Substitutions in a minibinder directed at Prosthecochloris LptC

The binder covers an exposed β-strand edge and neighbouring nonpolar side chains near the C-terminus of the target, the LPS export ABC transporter periplasmic protein LptC from Prosthecochloris. All structures and outcomes described here are computed rather than measured.

Target sequence: MQFVGENAPVQESWDITITLDSRGRSRIELKAAHLSEYRDDKSITRELDGGVEAVFSDSSGVTTATIHAEKGTIHPNGDLEAFNDVILTSADRTVIKTSYIKRFASTSRLWTDRYIVIEKPSETIRGYGLESDDALKNYTIFKASGEAELKP

Starting binder, 69 residues: MIDLKDLERRIAGVDLSAAGFDPAELAKHAMRLRFEIDNSRPGDLRAILDLDNGTVIRIVNDRATVERP

A model of the two together, with the target as the first chain:
Amino acid sequence: MQFVGENAPVQESWDITITLDSRGRSRIELKAAHLSEYRDDKSITRELDGGVEAVFSDSSGVTTATIHAEKGTIHPNGDLEAFNDVILTSADRTVIKTSYIKRFASTSRLWTDRYIVIEKPSETIRGYGLESDDALKNYTIFKASGEAELKP
Amino acid sequence: MIDLKDLERRIAGVDLSAAGFDPAELAKHAMRLRFEIDNSRPGDLRAILDLDNGTVIRIVNDRATVERP
């Protein structure tokens, strides 16, 4: 016997790959262990879980950034969200760790208001809040803090 | 973009001489730096420099105060 609750998905899929085109600027390939699709009157929201990987590529197919998380959401308007143990890695080996990141489809920019840790080969910076391009080339930390030892 | 090099440039722009501290003396000491920056406010910086001779330099934006042991 099968029961359908009020918030049951209209479709589920496993081990999925989704390709999104970002208005001709970049391509996003999403992989996840599990996908649930939910319908309201006019739109479909996609929830990803069981581990999510997003690979961002430029128009030449070169990887510019990757994002790993436990869960994600694809909104009807193309906005993307990633949740839980979010790790962003750029082509220049900058690693950003946070609990949440959002990508706005309209601007192709990444944003969070959460705590972040930025790791580069030679330095680590902490802060709250970040905005960046989706290749992590140019980012701003809204409130940064840290400690360092400086030698003469 | 905020990294240690950017922070060092911003601290170097603070007029330590106005607080009675010779900037050249800063290079003679190891120190521990603690900082906070809110980039939504132009020029925002709070920092504490604990020098190895016991001197503490406190920075608020573009102004410094110096506490000697």
């Amino acid at each position: 016997m099968q029961f359908v609750g009020e918030n049951a998905p209209v479709q589920e899929s496993w081990d999925i790959t989704i390709t999104l085109d970002s208005r001709g600027r970049s391509r996003i390939e999403l992989k996840a262990a599990h996908l649930s699709e939910y319908r309201d009157d006019k739109s479909i929201t996609r929830e990803l879980d069981g581990g999510v990987e997003a690979v961002f590529s430029d128009s030449s197919g070169v990887t510019t950034a990757t994002i790993h998380a436990e869960k994600g959401t694809i909104h009807p308007n193309g906005d993307l969200e990633a949740f839980n143990d979010v790790i962003l890695t750029s082509a220049d080996r900058t690693v950003i760790k946070t609990s949440y990141i959002k990508r706005f489809a309209s601007t192709s920019r990444l944003w969070t208001d959460r705590y972040i840790v930025i790791e580069k080969p030679s330095e680590t910076i902490r802060g709250y809040g970040l905005e960046s391009d989706d290749a992590l080339k140019n980012y701003t930390i809204f409130k940064a803090s840290g400690e360092a030892e400086l030698k003469p | 973009m905020i990294d240690l090099k950017d922070l060092e440039r911003r601290i170097a722009g603070v007029d330590l001489s106005a607080a009675g501290f010779d900037p050249a003396e800063l290079a003679k000491h190891a120190m521990r730096l603690r900082f906070e920056i809110d980039n939504s406010r132009p020029g925002d910086l709070r920092a504490i420099l604990d020098l190895d001779n016991g001197t503490v330099i406190r920075i608020v934006n573009d102004r410094a105060t110096v506490e000697r042991p």

The binder's first strand pairs with this edge: binder M31, L33, F35, I37 and the loop residue N39 make backbone hydrogen bonds to target L150, A148, G146, A144 and F142, respectively. Each step modifies the parent sequence, meaning the best design so far, and is compared with it.

Step 1 introduces A30L and M31W, which produce weaker predicted binding. In the parent, loop residue A30 grazes the target's C-terminus and M31 lies against target L150. Two larger side chains may crowd this end of the strand, but the variant cannot be placed reliably, and it is dropped.

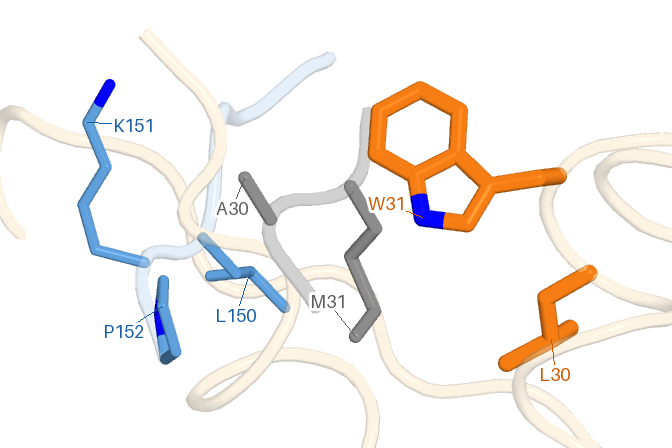
A30L and M31W laid onto the parent pose, with old side chains gray, new ones orange and target L150, K151 and P152 blue. The close-ups each come from a single predicted structure, whose polar contacts are dashed; the description keeps to bonds found in a majority of the models.

With L4M and E36D in step 2, the modelled complex seems about as tightly bound. Binder loop residue 4 trades target A148 for E123, the shorter aspartate on the strand nearly loses target S145, and binder M1 gains contact with target T140. These changes may offset one another, and the parent sequence is retained.

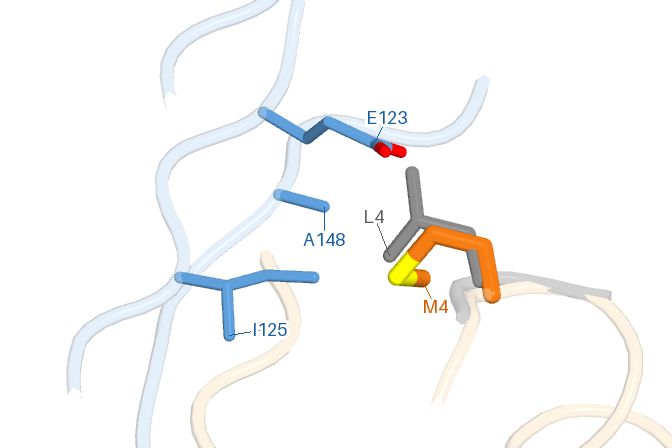
L4M near target E123, I125 and A148, with the parent laid onto the new pose.

Under the I2Y and F35S variant of step 3, interaction is predicted to be disfavoured. Binder I2, in the N-terminal loop, meets target A144, while F35 covers target A144, S145 and G146. Serine probably leaves this flat patch uncovered, although the new geometry is uncertain and the tyrosine may contribute. Neither is kept.

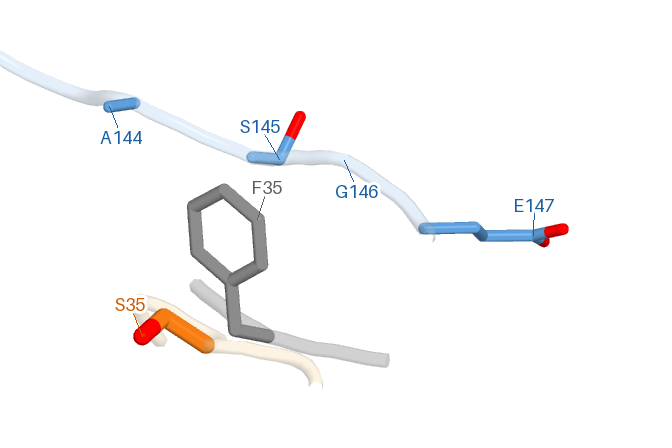
F35S laid onto the parent pose beside target A144 to E147.

In step 4, the predicted affinity of the R34H and D38G variant comes out behind. On the binder strand, R34 only skims target G146 and E147, whereas D38 rests against target K143. Glycine removes that side chain and may loosen the strand, but no dependable complex emerges to show this. The parent stands.

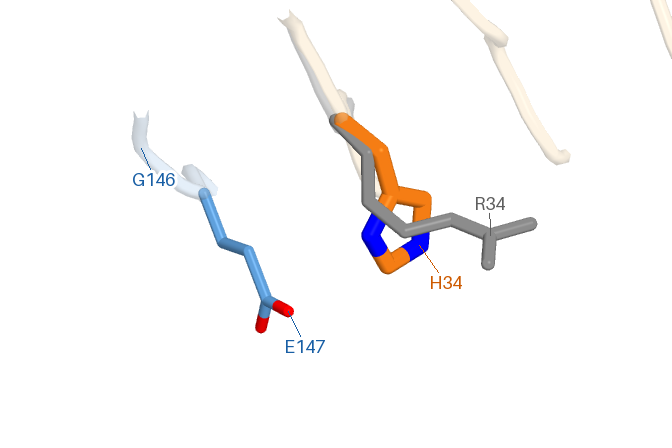
R34H laid onto the parent pose beside target G146 and E147.

Due to F35T and D38Y in step 5, the predicted interaction is undermined. Threonine suits strands but is probably too small to cover target A144 to G146, and tyrosine removes a negative charge beside target K143. The variant's contacts are unresolved, and it is set aside.

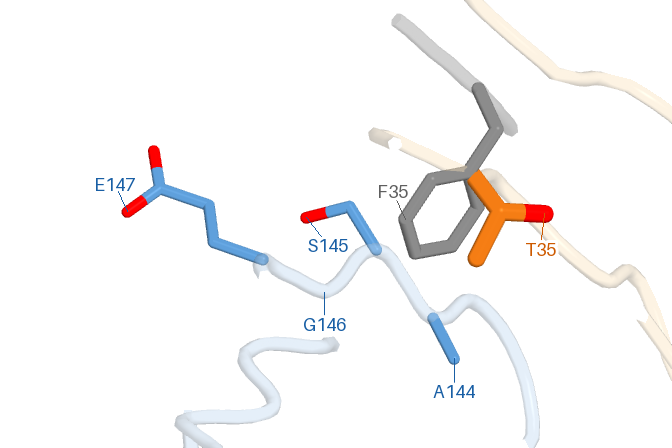
F35T with target A144 to E147.

What I2L and D38I produce in step 6 is weaker computed binding. Leucine reshapes the side chain that meets target A144, and isoleucine puts a hydrocarbon next to the charged target K143. Without a trustworthy pose the cause remains open, and both are discarded.

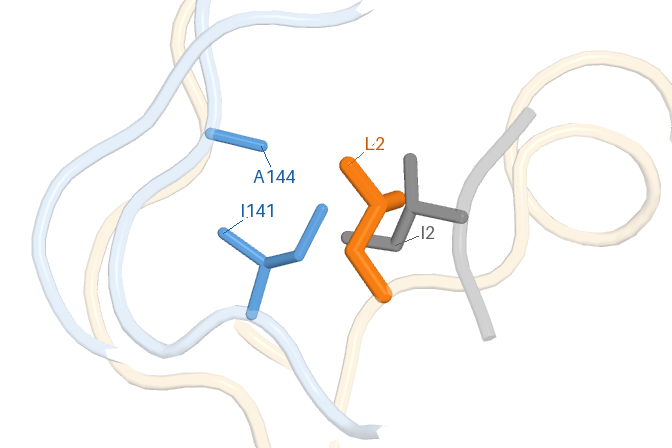
I2L laid onto the parent pose near target I141 and A144.

With L33W and D38I in step 7, the modelled complex seems more loosely bound. Binder L33 fits against target L150, where an indole may be too bulky, and the aspartate beside target K143 is again removed. The binder's placement becomes uncertain, and the parent is unchanged.

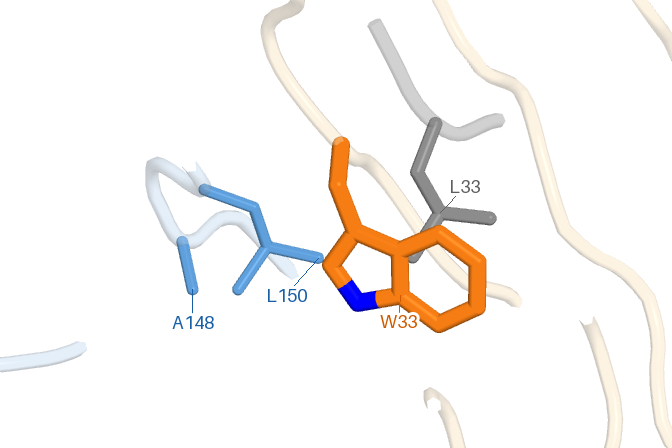
L33W with target A148 and L150.

Under F35W and N39S in step 8, binding is predicted to be disfavoured. Binder N39 contacts target F142 and hydrogen-bonds to the backbone of target I141. Serine may fall short of these partners, or tryptophan may fit poorly over target A144 to G146. No reliable structure settles this, and neither is adopted.

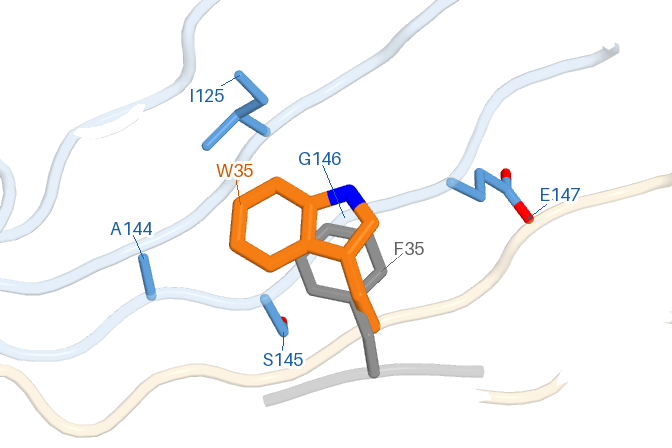
F35W with target I125 and A144 to E147.

In step 9, the predicted affinity of the I37Y and N39L variant comes out far ahead. Y37 keeps the backbone bond to target A144, adds packing against target I141 and A144, and hydrogen-bonds to the I141 backbone. L39 gives up the asparagine's bond to that backbone but retains both the backbone pairing and the packing with target F142.

Elsewhere, binder L4 now meets target I125 and Y139, binder I2 and F35 reach target I125, and binder D3 approaches the like-charged target D92. Tyrosine plausibly takes over a polar role while burying more nonpolar surface, although neither substitution is tested alone. This variant becomes the parent sequence.

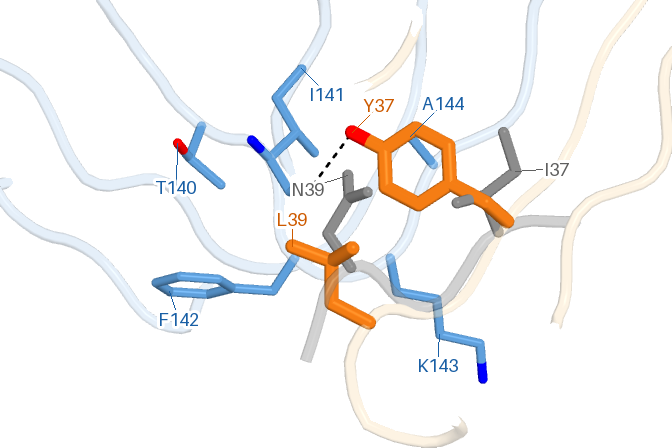
I37Y and N39L with target T140 to A144.

Due to F35T and Y37N in step 10, the predicted interaction is severely undermined. Both aromatic rings on the binder strand are removed, probably uncovering target I125, I141 and A144 to G146. The variant has no well-defined binding mode and is dropped.

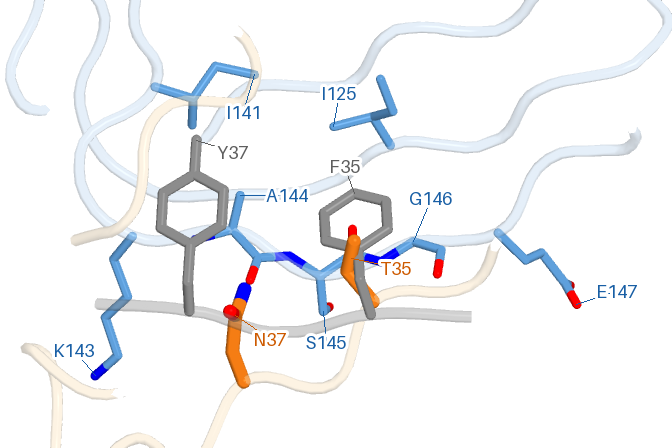
F35T and Y37N laid onto the parent pose near target I125, I141 and K143 to E147.

What M1R and L39F produce in step 11 is much weaker predicted binding. In the parent, the terminal M1 only brushes target E123 and L150, while L39 sits against target F142. A rigid ring may fit there less well than leucine, but the new contacts are unknown and the added charge could also matter. The parent is retained.

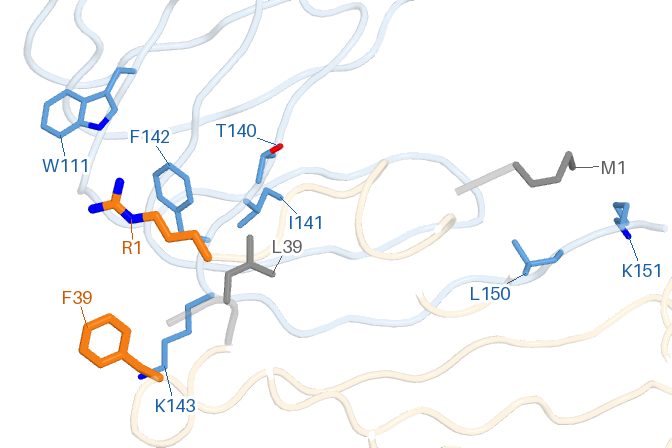
M1R and L39F laid onto the parent pose with target W111, T140 to K143, L150 and K151.

With K5G and F35I in step 12, the modelled complex seems far more loosely bound. K5, in the binder's first helix, scarcely reaches target N138. Glycine may destabilise that helix, and branched isoleucine may not reproduce the flat ring over target I125 and G146. The pose is too uncertain to tell, and neither is kept.

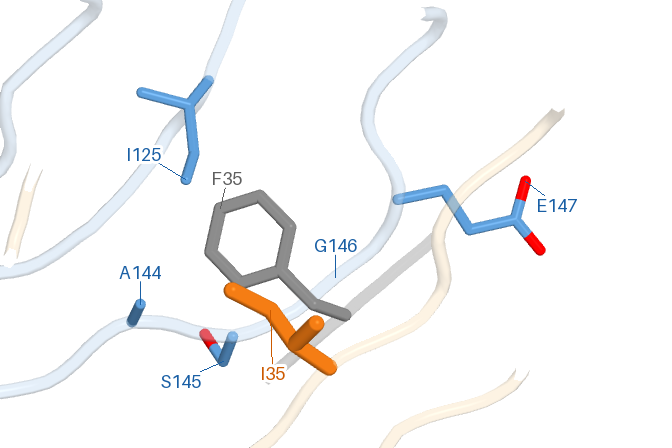
F35I with target I125 and A144 to E147.

Under I2V and D38E in step 13, interaction is predicted to be strongly disfavoured. Valine shortens the side chain that now meets target I125 and A148, and glutamate lengthens the one beside target K143. The parent's contacts do not explain so large a loss from such conservative changes. The variant lacks a reliable pose and is discarded.

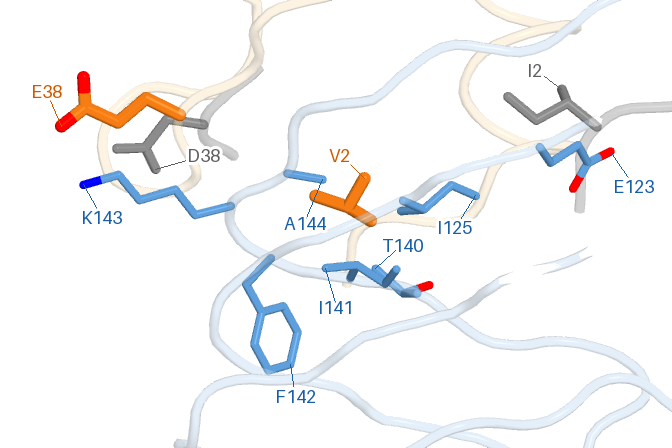
I2V and D38E laid onto the parent pose with target E123, I125 and T140 to A144.

In step 14, the computed affinity of the M31K and L39D variant comes out far behind. Charged groups replace the nonpolar partners of target L150 and F142, and shielding them from water would presumably be costly. No convincing complex is obtained, so the parent stands.

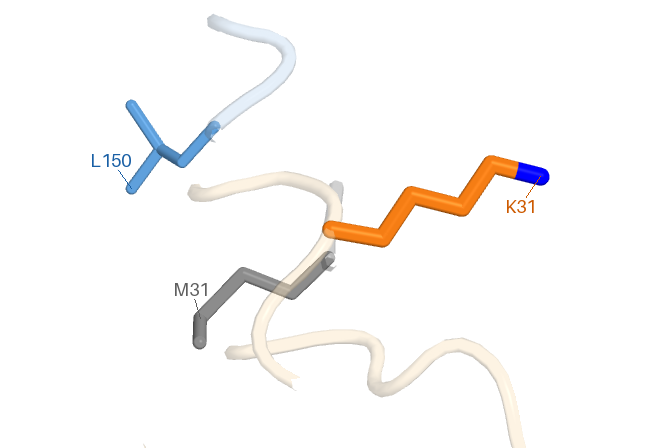
M31K laid onto the parent pose beside target L150.

Due to H29F and D38Y in step 15, the predicted interaction is greatly weakened. H29, in the binder's second helix, makes only glancing contact with target L150 to P152. Losing the aspartate beside target K143 is a plausible cause, though it is not isolated and the variant's placement is doubtful. Both are set aside.

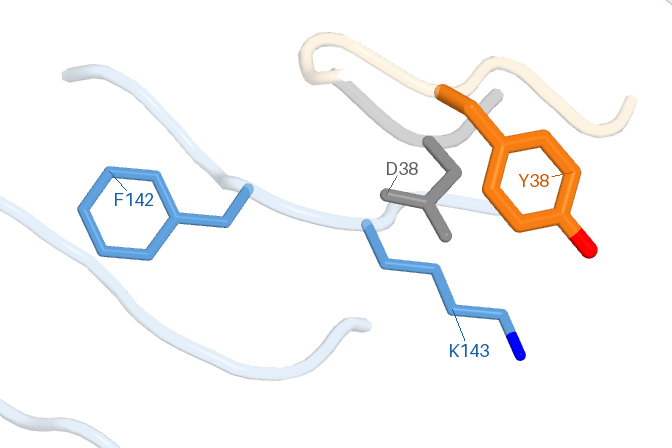
D38Y with target F142 and K143.

What L33Y and F35Y produce in step 16 is much weaker modelled binding. Position 33 gains bulk beside target L150, and position 35 gains a hydroxyl that may lack a partner near target I125. Neither explanation can be checked against a dependable structure, and the parent is kept.

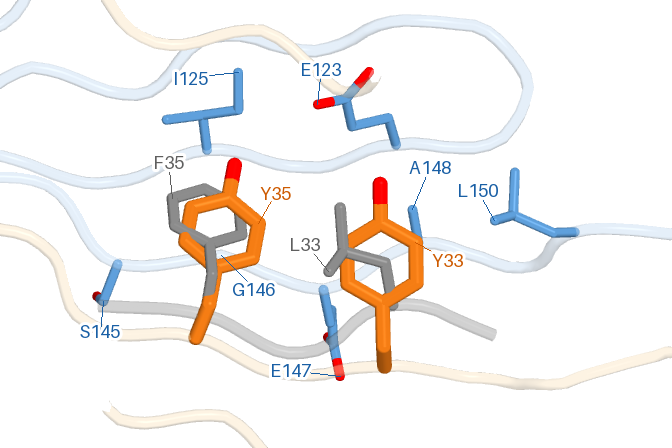
L33Y and F35Y with target E123, I125, S145 to A148 and L150.

With I2P and M31S in step 17, the modelled complex seems more tightly bound. P2 stays against target A148 but leaves target I125, and S31 keeps the backbone bond to target L150 without the methionine's packing. Binder D3 loses both its unfavourable approach to target D92 and a salt bridge to target K120, and binder Y37 no longer packs against target I141.

Lost contacts do not readily explain the gain. Proline may restrain the N-terminal loop, or relief of charge repulsion may help, but neither substitution can be credited alone. Both are carried forward.

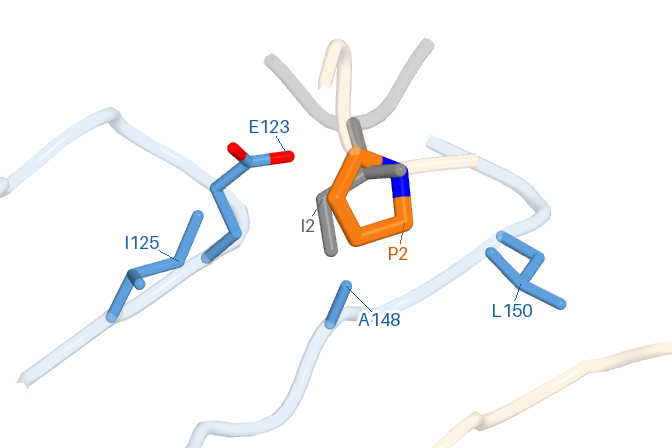
I2P with target E123, I125, A148 and L150.

The best design overall thus carries I2P, M31S, I37Y and N39L. Its interface is modelled with confidence, and it is predicted to bind far better than the starting binder.

Final sequence: MPDLKDLERRIAGVDLSAAGFDPAELAKHASRLRFEYDLSRPGDLRAILDLDNGTVIRIVNDRATVERP

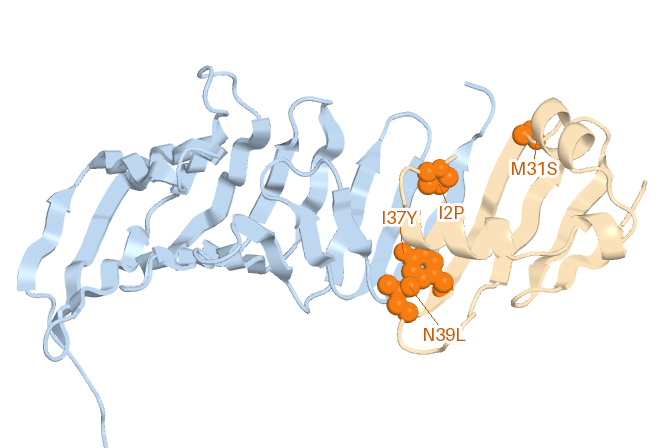
The whole final complex, with the target pale blue, the binder pale orange and side chains that differ from the start as orange spheres.

The predictions favour a binder strand that pairs with target F142 to L150 through the backbones of binder positions 31, 33, 35, 37 and 39. The preferred side chains are leucine at 33 against target L150, phenylalanine at 35 over target I125 and A144 to G146, and, as a pair, tyrosine at 37 bonding to the target I141 backbone and leucine at 39 against target F142. Serine suffices at 31 when accompanied by proline at 2. Around this core, binder L4 covers target I125, Y139 and I141, while complementary charges place binder R32 with target E147 and E149, binder D38 with target K143, and binder D52 with target K151.

The predictions disfavour every variant that replaces binder F35 or D38, even conservatively, as well as those with large aromatics at 33, tryptophan or lysine at 31, asparagine at 37, or serine, phenylalanine or aspartate at 39. Because all substitutions are made in pairs, the recurring patterns at 35 and 38 are firmer guides than any single result.